Target, FAD assembly factor SdhE from an unclassified Candidatus Pelagibacter: MNEISILKKKIIYIAQHRGIKEMDILLSEFVKKYLDELTSIELNDLYEFLQHNDNNIFDWYNNKISLPSNSITSRLKNFKI

Starting antibody Fv, heavy and light variable domains: VH: EVQLQQSGAELVKPGASVKLSCTASGFSLDGYYVHWVKQRPEKGLEWIGRIHMERKSTKYDPKFQDKATITADTSSNTAYLQLSSLTSEDTAVYYCAGQKDDRKQYWGQGTTLTVSS VL: DIQMTQSPASLSASVGETVTITCRASGNIFSLLAWYQQKQGKSPQLLVYNANNLKDGVPSRFSGSGSGTQYSLKINSLQPEDFGSYYCQHFFGYPLTFGGGTKLEIK

In silico complex, binder last:
């Protein structure tokens, strides 16, 4: 297993194991669709974003709060299943 | 011809500010990251920060957080590096590098900044 | 923050020799590492991305290897145009720091 695959598996695991079902579904589907086309910078930025807690990501997605933007946040904000 | 063209050499006094530019010709910076890199002979290459040209998101090395401001103007296909409160430690060559993906990078020719009394 | 320790800082070699330059990261960077060549008076140029992928147009005598925290750039059968400075840079975790550099000089 190469090192980038290990990072991708960590990202998949973190996305799939959220404490809010809506975030579990949203983040899992986003990762399923886009993970393999992401650049190194985008992989890094996605990993960083996923460190936010579930309530913050949920509220951010629903326009209740702001979070620091990065290369992945606009794509995730606009993602629909 | 595809290139990043950086602004000309600058000679400035301590305490001043300067704004360096990096303009793409022959291609669009839409979808690119532009990195800024400082080089002093004794310290090698130092990553200052980067901006995503379309999304305008920035990241900085904490060492440069209060020194550098990176901005972009998509209509002129140009990224900028502003350096404030200049000291002799800011004397260096500054490079911009455009990167769309892991495989392709374009580097500017560098801008020499000299901070002198 | 990930620190990159690059060695050696300088290296003298003859045309035709094989050299190896190393970078060690203070934490796992998952092969998100690039190698650059910088000739005197010129901008850096990408040689290798993601640890072991050679950029198109770079001679096959260059190769990158490593994983985890340990990475190497190997240059087989040195040519006159290979002399200059070499840098690694990681892309996992901000800041995206460079190694300290290796100056490769002709013996």
């Amino acid at each position: 297993m190469n090192e980038i695959s290990i990072l991708k598996k960590k990202i998949i695991y973190i996305a799939q194991h959220r404490g809010i079902k809506e975030m579990d579904i949203l983040l899992s589907e986003f990762v399923k669709k886009y993970l393999d086309e992401l650049t190194s910078i985008e992989l890094n930025d996605l990993y960083e974003f996923l460190q936010h807690n579930d309530n913050n990501i949920f509220d951010w997605y629903n326009n209740k709060i702001s979070l620091p933007s990065n290369s992945i946040t606009s794509r995730l904000k606009n993602f629909k299943i | 011809e595809v290139q990043l063209q950086q602004s000309g050499a600058e000679l400035v006094k301590p305490g001043a500010s300067v704004k360096l530019s990096c303009t793409a010709s022959g291609f669009s910076l839409d979808g690119y990251y532009v990195h800024w890199v400082k080089q002093r002979p004794e310290k090698g290459l130092e990553w200052i920060g980067r901006i995503h040209m379309e999304r305008k998101s920035t990241k900085y090395d904490p060492k440069f957080q209060d020194k550098a401001t990176i901005t972009a103007d998509t209509s002129s296909n140009t990224a900028y590096l502003q350096l404030s409160s200049l000291t002799s430690e800011d004397t260096a060559v500054y490079y911009c590098a455009g990167q769309k993906d892991d495989r392709k990078q374009y580097w500017g020719q560098g801008t020499t900044l000299t901070v002198s009394s | 923050d990930i620190q990159m320790t690059q060695s050696p800082a300088s290296l003298s070699a003859s045309v035709g020799e094989t050299v190896t330059i190393t970078c060690r990261a203070s934490g796992n960077i998952f092969s998100l590492l690039a190698w650059y060549q910088q000739k005197q008076g010129k901008s850096p140029q990408l040689l290798v991305y993601n640890a072991n992928n050679l950029k198109d147009g770079v001679p096959s005598r260059f190769s990158g290897s490593g994983s985890g925290t340990q990475y190497s750039l190997k240059i087989n059968s040195l040519q006159p145009e290979d002399f200059g400075s070499y840098y690694c840079q990681h892309f996992f975790g901000y800041p995206l720091t460079f190694g300290g550099g290796t100056k490769l000089e002709i013996k």

The site on the target comprised a helical stretch from Glu3 to Lys10, a second from Ser40 to Glu48 with the adjoining Thr39, and the region from Ser69 to Ser74. The light chain covered the first, the heavy chain reached the last, and both met over the middle one. Antibody residues are marked heavy or light and numbered sequentially along each chain; all other residues belong to the target. Every structure and outcome here came from computation, not experiment.

Predicted binding after the edit of heavy arginine 55 to glutamine improved, and this variant became the working design. The arginine in CDR-H2 had lain against Ser71 and Ser74, whereas the glutamine only brushed these and the neighbouring Ser69 and Asn70. Elsewhere, heavy Tyr33 gained a hydrogen bond to Asp45, and heavy His52 met Ser71. The glutamine's own contacts did not explain the gain; a smaller, neutral side chain may have let its neighbours settle.

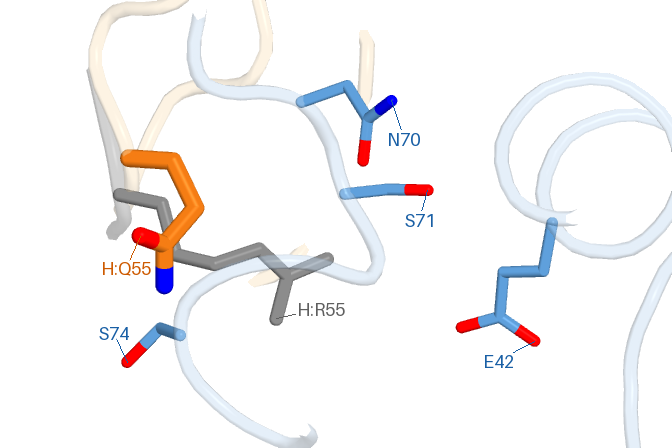
Heavy arginine 55 to glutamine near target Asn70, Ser71 and Ser74, with the old side chain gray, the new one orange and the target's residues blue. Throughout, dashed lines are the polar contacts of just the one model drawn; the text goes by what most predictions agree on, which may be fewer bonds.

With light phenylalanine 91 changed to asparagine, modelled binding was far worse than that of the working design. This CDR-L3 ring had only grazed Ser40, Ile41 and Asn44, yet the variant could not be placed reliably on the target. Such faint contacts did not account for the loss, so the ring may have been supporting the loop's shape.

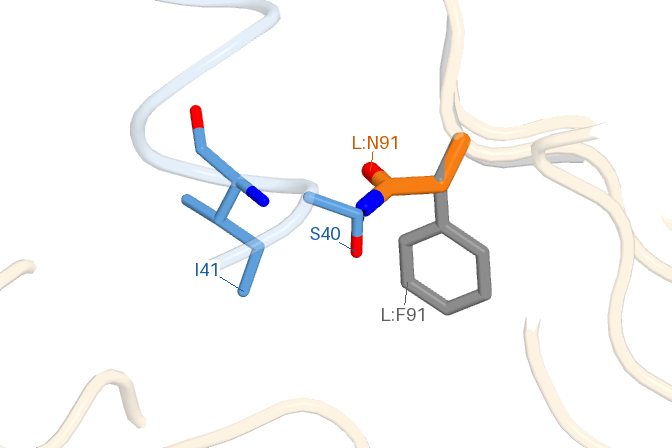
Light phenylalanine 91 to asparagine, with target Ser40 and Ile41.

The light phenylalanine 30 to arginine variant was predicted to perform far worse than the working design. From CDR-L1, the phenylalanine had rested on Glu3, Ile6, Leu7 and Lys10; with arginine, no dependable binding arrangement emerged. A positive charge probably suited neither the hydrophobic patch nor nearby Lys10.

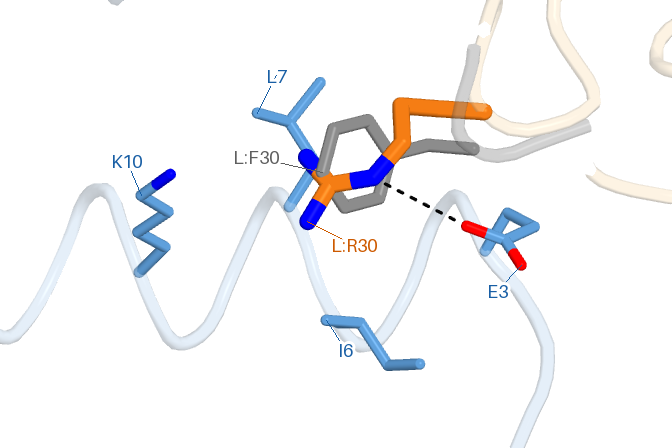
Light phenylalanine 30 to arginine, with target Glu3, Ile6, Leu7 and Lys10.

For the variant combining light phenylalanine 92 to leucine with light glycine 93 to histidine, computed binding strength shrank sharply. In CDR-L3, the ring had pressed against Leu7 and Tyr47, and the glycine backbone had hydrogen-bonded to Asn44. The new complex was too uncertain to interpret. Lost aromatic surface or crowding at the glycine's position could each have been responsible.

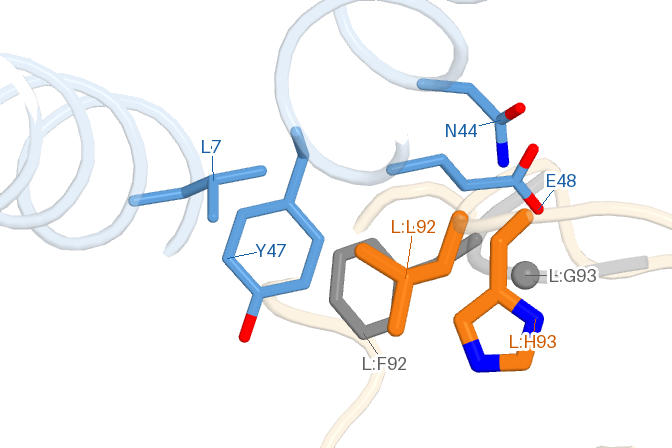
Light phenylalanine 92 to leucine and light glycine 93 to histidine, with target Leu7, Asn44 and Tyr47.

Changing light tyrosine 94 to phenylalanine gave a much stronger predicted binder, which became the working design. The CDR-L3 tyrosine had hydrogen-bonded to Asp45; without the hydroxyl, the ring lay against Glu48. Heavy Asp102 gained a hydrogen bond to the Ile41 backbone, and light Leu32 reached Leu7. Meanwhile, heavy Tyr33 lost its hydrogen bond to Ser71, heavy His52 left that residue, and light Phe30 left Lys10. Asp45 already had heavy-chain partners, so the hydroxyl may have been dispensable, although this mixed exchange did not clearly explain so large a gain.

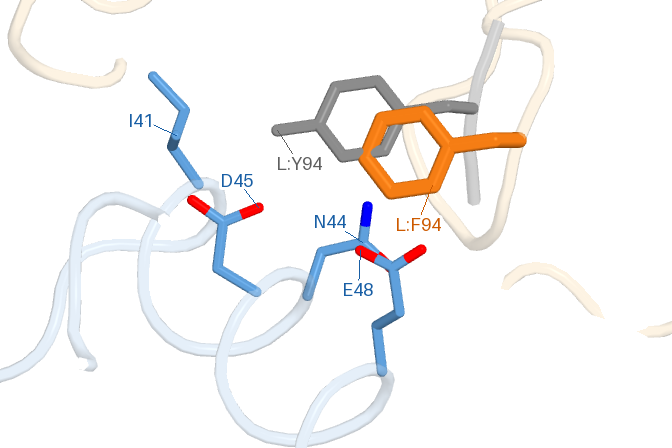
Light tyrosine 94 to phenylalanine, with target Asp45 and Glu48.

Introduced together, heavy aspartate 102 to glutamate and light serine 31 to alanine boosted expected binding, and both were carried into the working design. The longer CDR-H3 acid stayed against Thr39 and Ser40 and kept hydrogen bonds to the Ser40 side chain and backbone, but not to Ile41. In CDR-L1, the alanine simply nestled against Glu3, whose backbone the serine had been hydrogen-bonding. Heavy Tyr33 settled against Asp45 and heavy Asp101 against Thr39, while light Leu32 left Ser40 and light Asn50 lost a backbone hydrogen bond with Asn2. Neither edit could be credited alone.

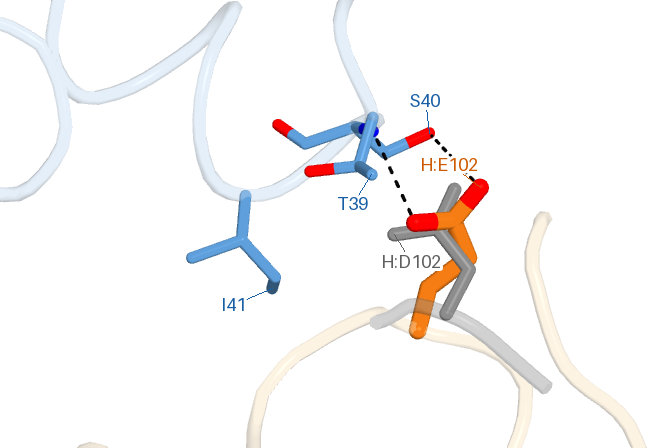
Heavy aspartate 102 to glutamate, with target Thr39, Ser40 and Ile41.

After light phenylalanine 92 to threonine and light phenylalanine 94 to isoleucine, predicted binding deteriorated greatly. The threonine abandoned Leu7 and Tyr47 and only skimmed Asn44, and the isoleucine scarcely reached Glu48. Light Phe30 regained Lys10, but heavy Lys59 lost its salt bridge to Glu48, and heavy Tyr33 and heavy Gln55 loosened from Asp45 and Asn70, respectively. The short, branched side chains seemed unable to span the space the rings had filled.

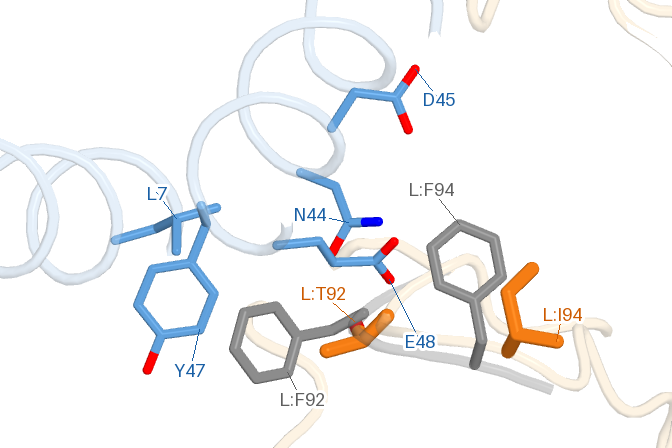
Light phenylalanine 92 to threonine and light phenylalanine 94 to isoleucine, with target Leu7, Tyr47 and Glu48.

With heavy arginine 50 to tyrosine and light phenylalanine 91 to histidine, computed binding was far below that of the working design. The CDR-H2 salt bridge to Asp45 became a neutral hydrogen bond, and heavy Tyr33 no longer sat snugly against that aspartate. The histidine kept the backbone hydrogen bond to Asn44 that the phenylalanine was by then making. The lost charge pair was a plausible cause, but so was another polar replacement at light position 91.

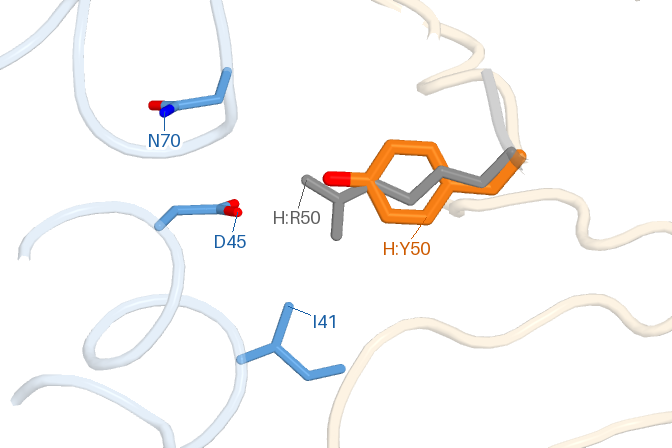
Heavy arginine 50 to tyrosine, with target Ile41, Asp45 and Asn70.

The variant with heavy arginine 50 to glutamine and light alanine 31 to tyrosine performed worse than the working design in the prediction. The glutamine made no lasting contact with the target. The tyrosine spread from Glu3 onto Asn2 and Ile4, and heavy His52 returned to Ser71. This added surface apparently could not replace the salt bridge to Asp45, though the effects of the two edits were not separable.

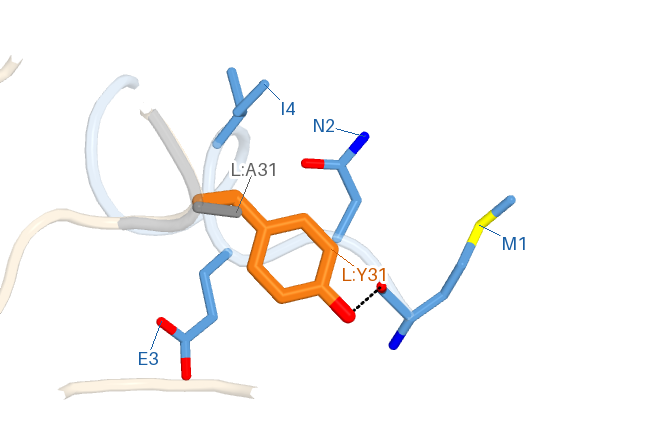
Light alanine 31 to tyrosine, with target Asn2, Glu3 and Ile4.

For light phenylalanine 92 to histidine, modelled binding strength fell. The histidine still lay against Leu7 and Tyr47, while heavy Ser57 eased away from Ser69. With the same partners retained, the likely difference was chemical: a smaller, more polar ring offered less to this hydrophobic surface.

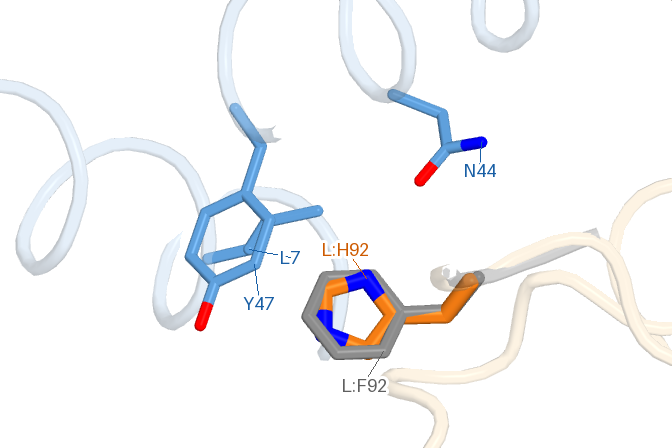
Light phenylalanine 92 to histidine, with target Leu7 and Tyr47.

Changing light phenylalanine 30 to serine produced a weaker predicted binder. The serine touched Leu7 but gave up Glu3 and Ile6. Together with the arginine variant, this suggested that the position needed hydrophobic bulk, and that a small polar group was less disruptive than a long, charged one.

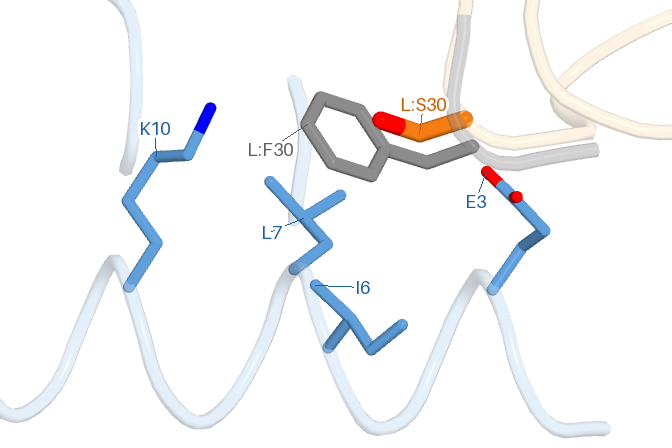
Light phenylalanine 30 to serine, with target Glu3, Ile6 and Leu7.

Swapped into the working design, heavy tyrosine 33 to histidine and light alanine 31 to arginine severely impaired expected binding. The CDR-H1 tyrosine had lain among Ile41, Asp45 and Ser71, hydrogen-bonding to Asp45 and the Ser71 backbone; the shorter histidine hardly reached them. The arginine leaned on Glu3 without forming a salt bridge. Light Gly68 lost its backbone hydrogen bond to Glu3, light Leu32 left Leu7, and heavy Gln55 loosened from Ser69. Both sides of the interface suffered, so either edit may have contributed.

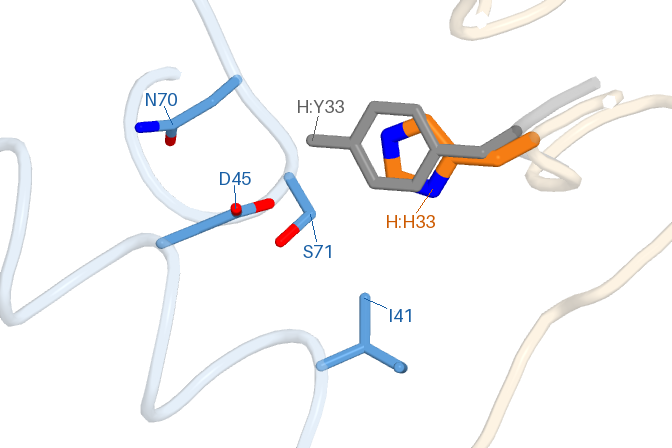
Heavy tyrosine 33 to histidine, with target Ile41, Asp45 and Ser71.

Predicted binding after heavy glutamine 55 to threonine remained comparable, and the glutamine was kept. In the working design it now lay against Ser69 and Asn70, hydrogen-bonding to the former and to the latter's backbone. The threonine merely rested on Ser69. Those hydrogen bonds therefore seemed to add little, and the earlier gain may have come mainly from removing the arginine.

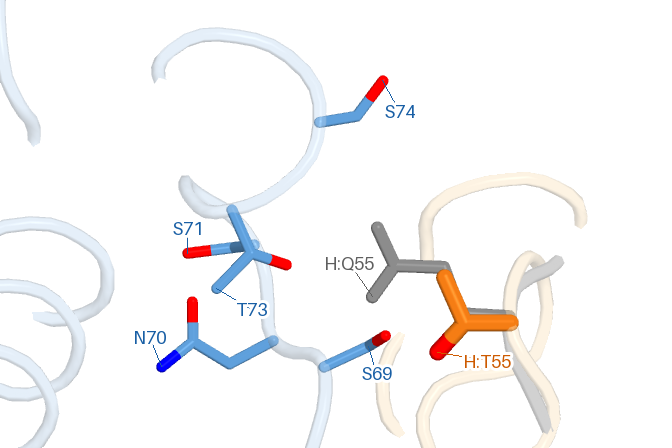
Heavy glutamine 55 to threonine, with target Ser69, Asn70 and Ser71.

With light leucine 96 changed to isoleucine, computed binding was on par with that of the working design, which retained leucine. This CDR-L3 residue went from a glancing touch on Asn44 to no consistent contact. Heavy Glu102 picked up Ile41, and light Leu32 and light Phe91 picked up Ser40, without evident benefit. The position appeared peripheral enough to accept a similar aliphatic side chain.

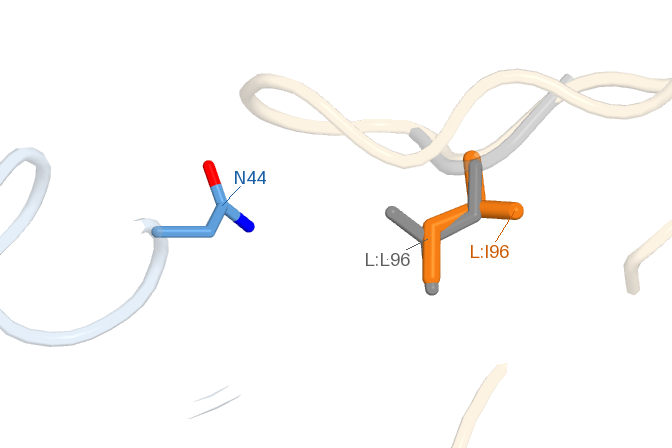
Light leucine 96 to isoleucine, with target Asn44.

The light asparagine 50 to phenylalanine variant was predicted to perform far worse than the working design. The CDR-L2 asparagine had touched Ile4 while hydrogen-bonding to Ser40; the ring kept only the Ile4 contact. Heavy Tyr33 loosened from Asp45, and heavy Gln55 from Ser69 and Asn70. Losing a polar anchor while adding bulk may have shifted the whole antibody.

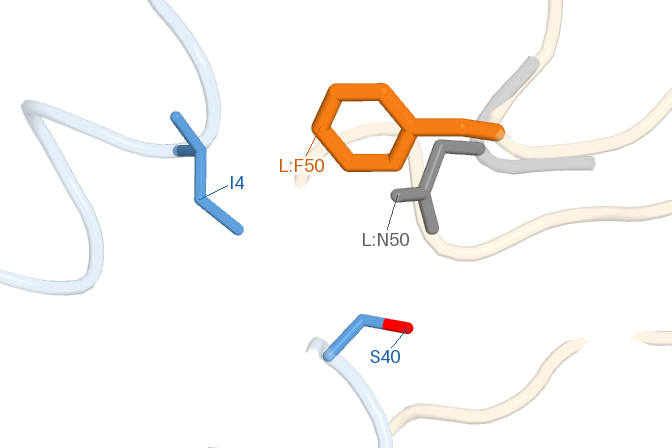
Light asparagine 50 to phenylalanine, with target Ile4 and Ser40.

The best design overall combined heavy arginine 55 to glutamine, heavy aspartate 102 to glutamate, light serine 31 to alanine and light tyrosine 94 to phenylalanine. Its interface was modelled with confidence, and its predicted binding was far better than that of the starting antibody.

Final design: VH: EVQLQQSGAELVKPGASVKLSCTASGFSLDGYYVHWVKQRPEKGLEWIGRIHMEQKSTKYDPKFQDKATITADTSSNTAYLQLSSLTSEDTAVYYCAGQKDERKQYWGQGTTLTVSS VL: DIQMTQSPASLSASVGETVTITCRASGNIFALLAWYQQKQGKSPQLLVYNANNLKDGVPSRFSGSGSGTQYSLKINSLQPEDFGSYYCQHFFGFPLTFGGGTKLEIK

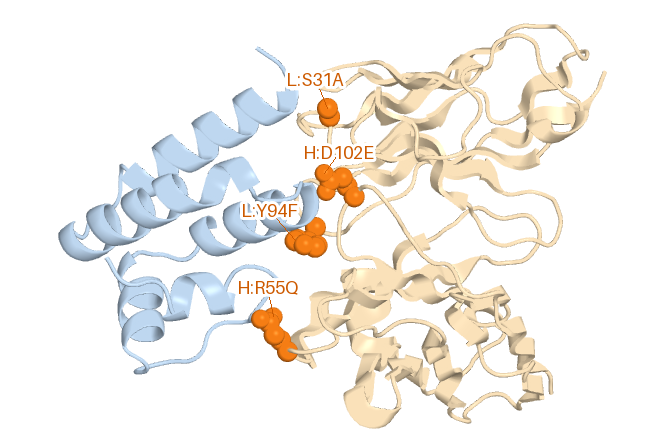
The whole final complex, with the target pale blue, the antibody pale orange and the side chains that differ from the start as orange spheres.

For this target, the predictions favored hydrophobic rings on the light chain: Phe30 over Ile6 and Leu7, Phe92 over Leu7 and Tyr47, Phe94 beside Glu48, and Phe91 as a probable loop support. They also favored a small polar residue at light position 50 to hydrogen-bond with Ser40, and a neutral glutamine or threonine at heavy position 55. With less certainty, since these were edited only in pairs or left untouched, they favored heavy Arg50 and heavy Tyr33 at Asp45, heavy Lys59 at Glu48, heavy Glu102 at Ser40, and small residues at light positions 31 and 93. The changes to avoid were polar or charged replacements for the light-chain rings, a hydroxyl on light Phe94, a bulky ring at light position 50, arginine at heavy position 55 and, probably, any loss of the salt bridge to Asp45.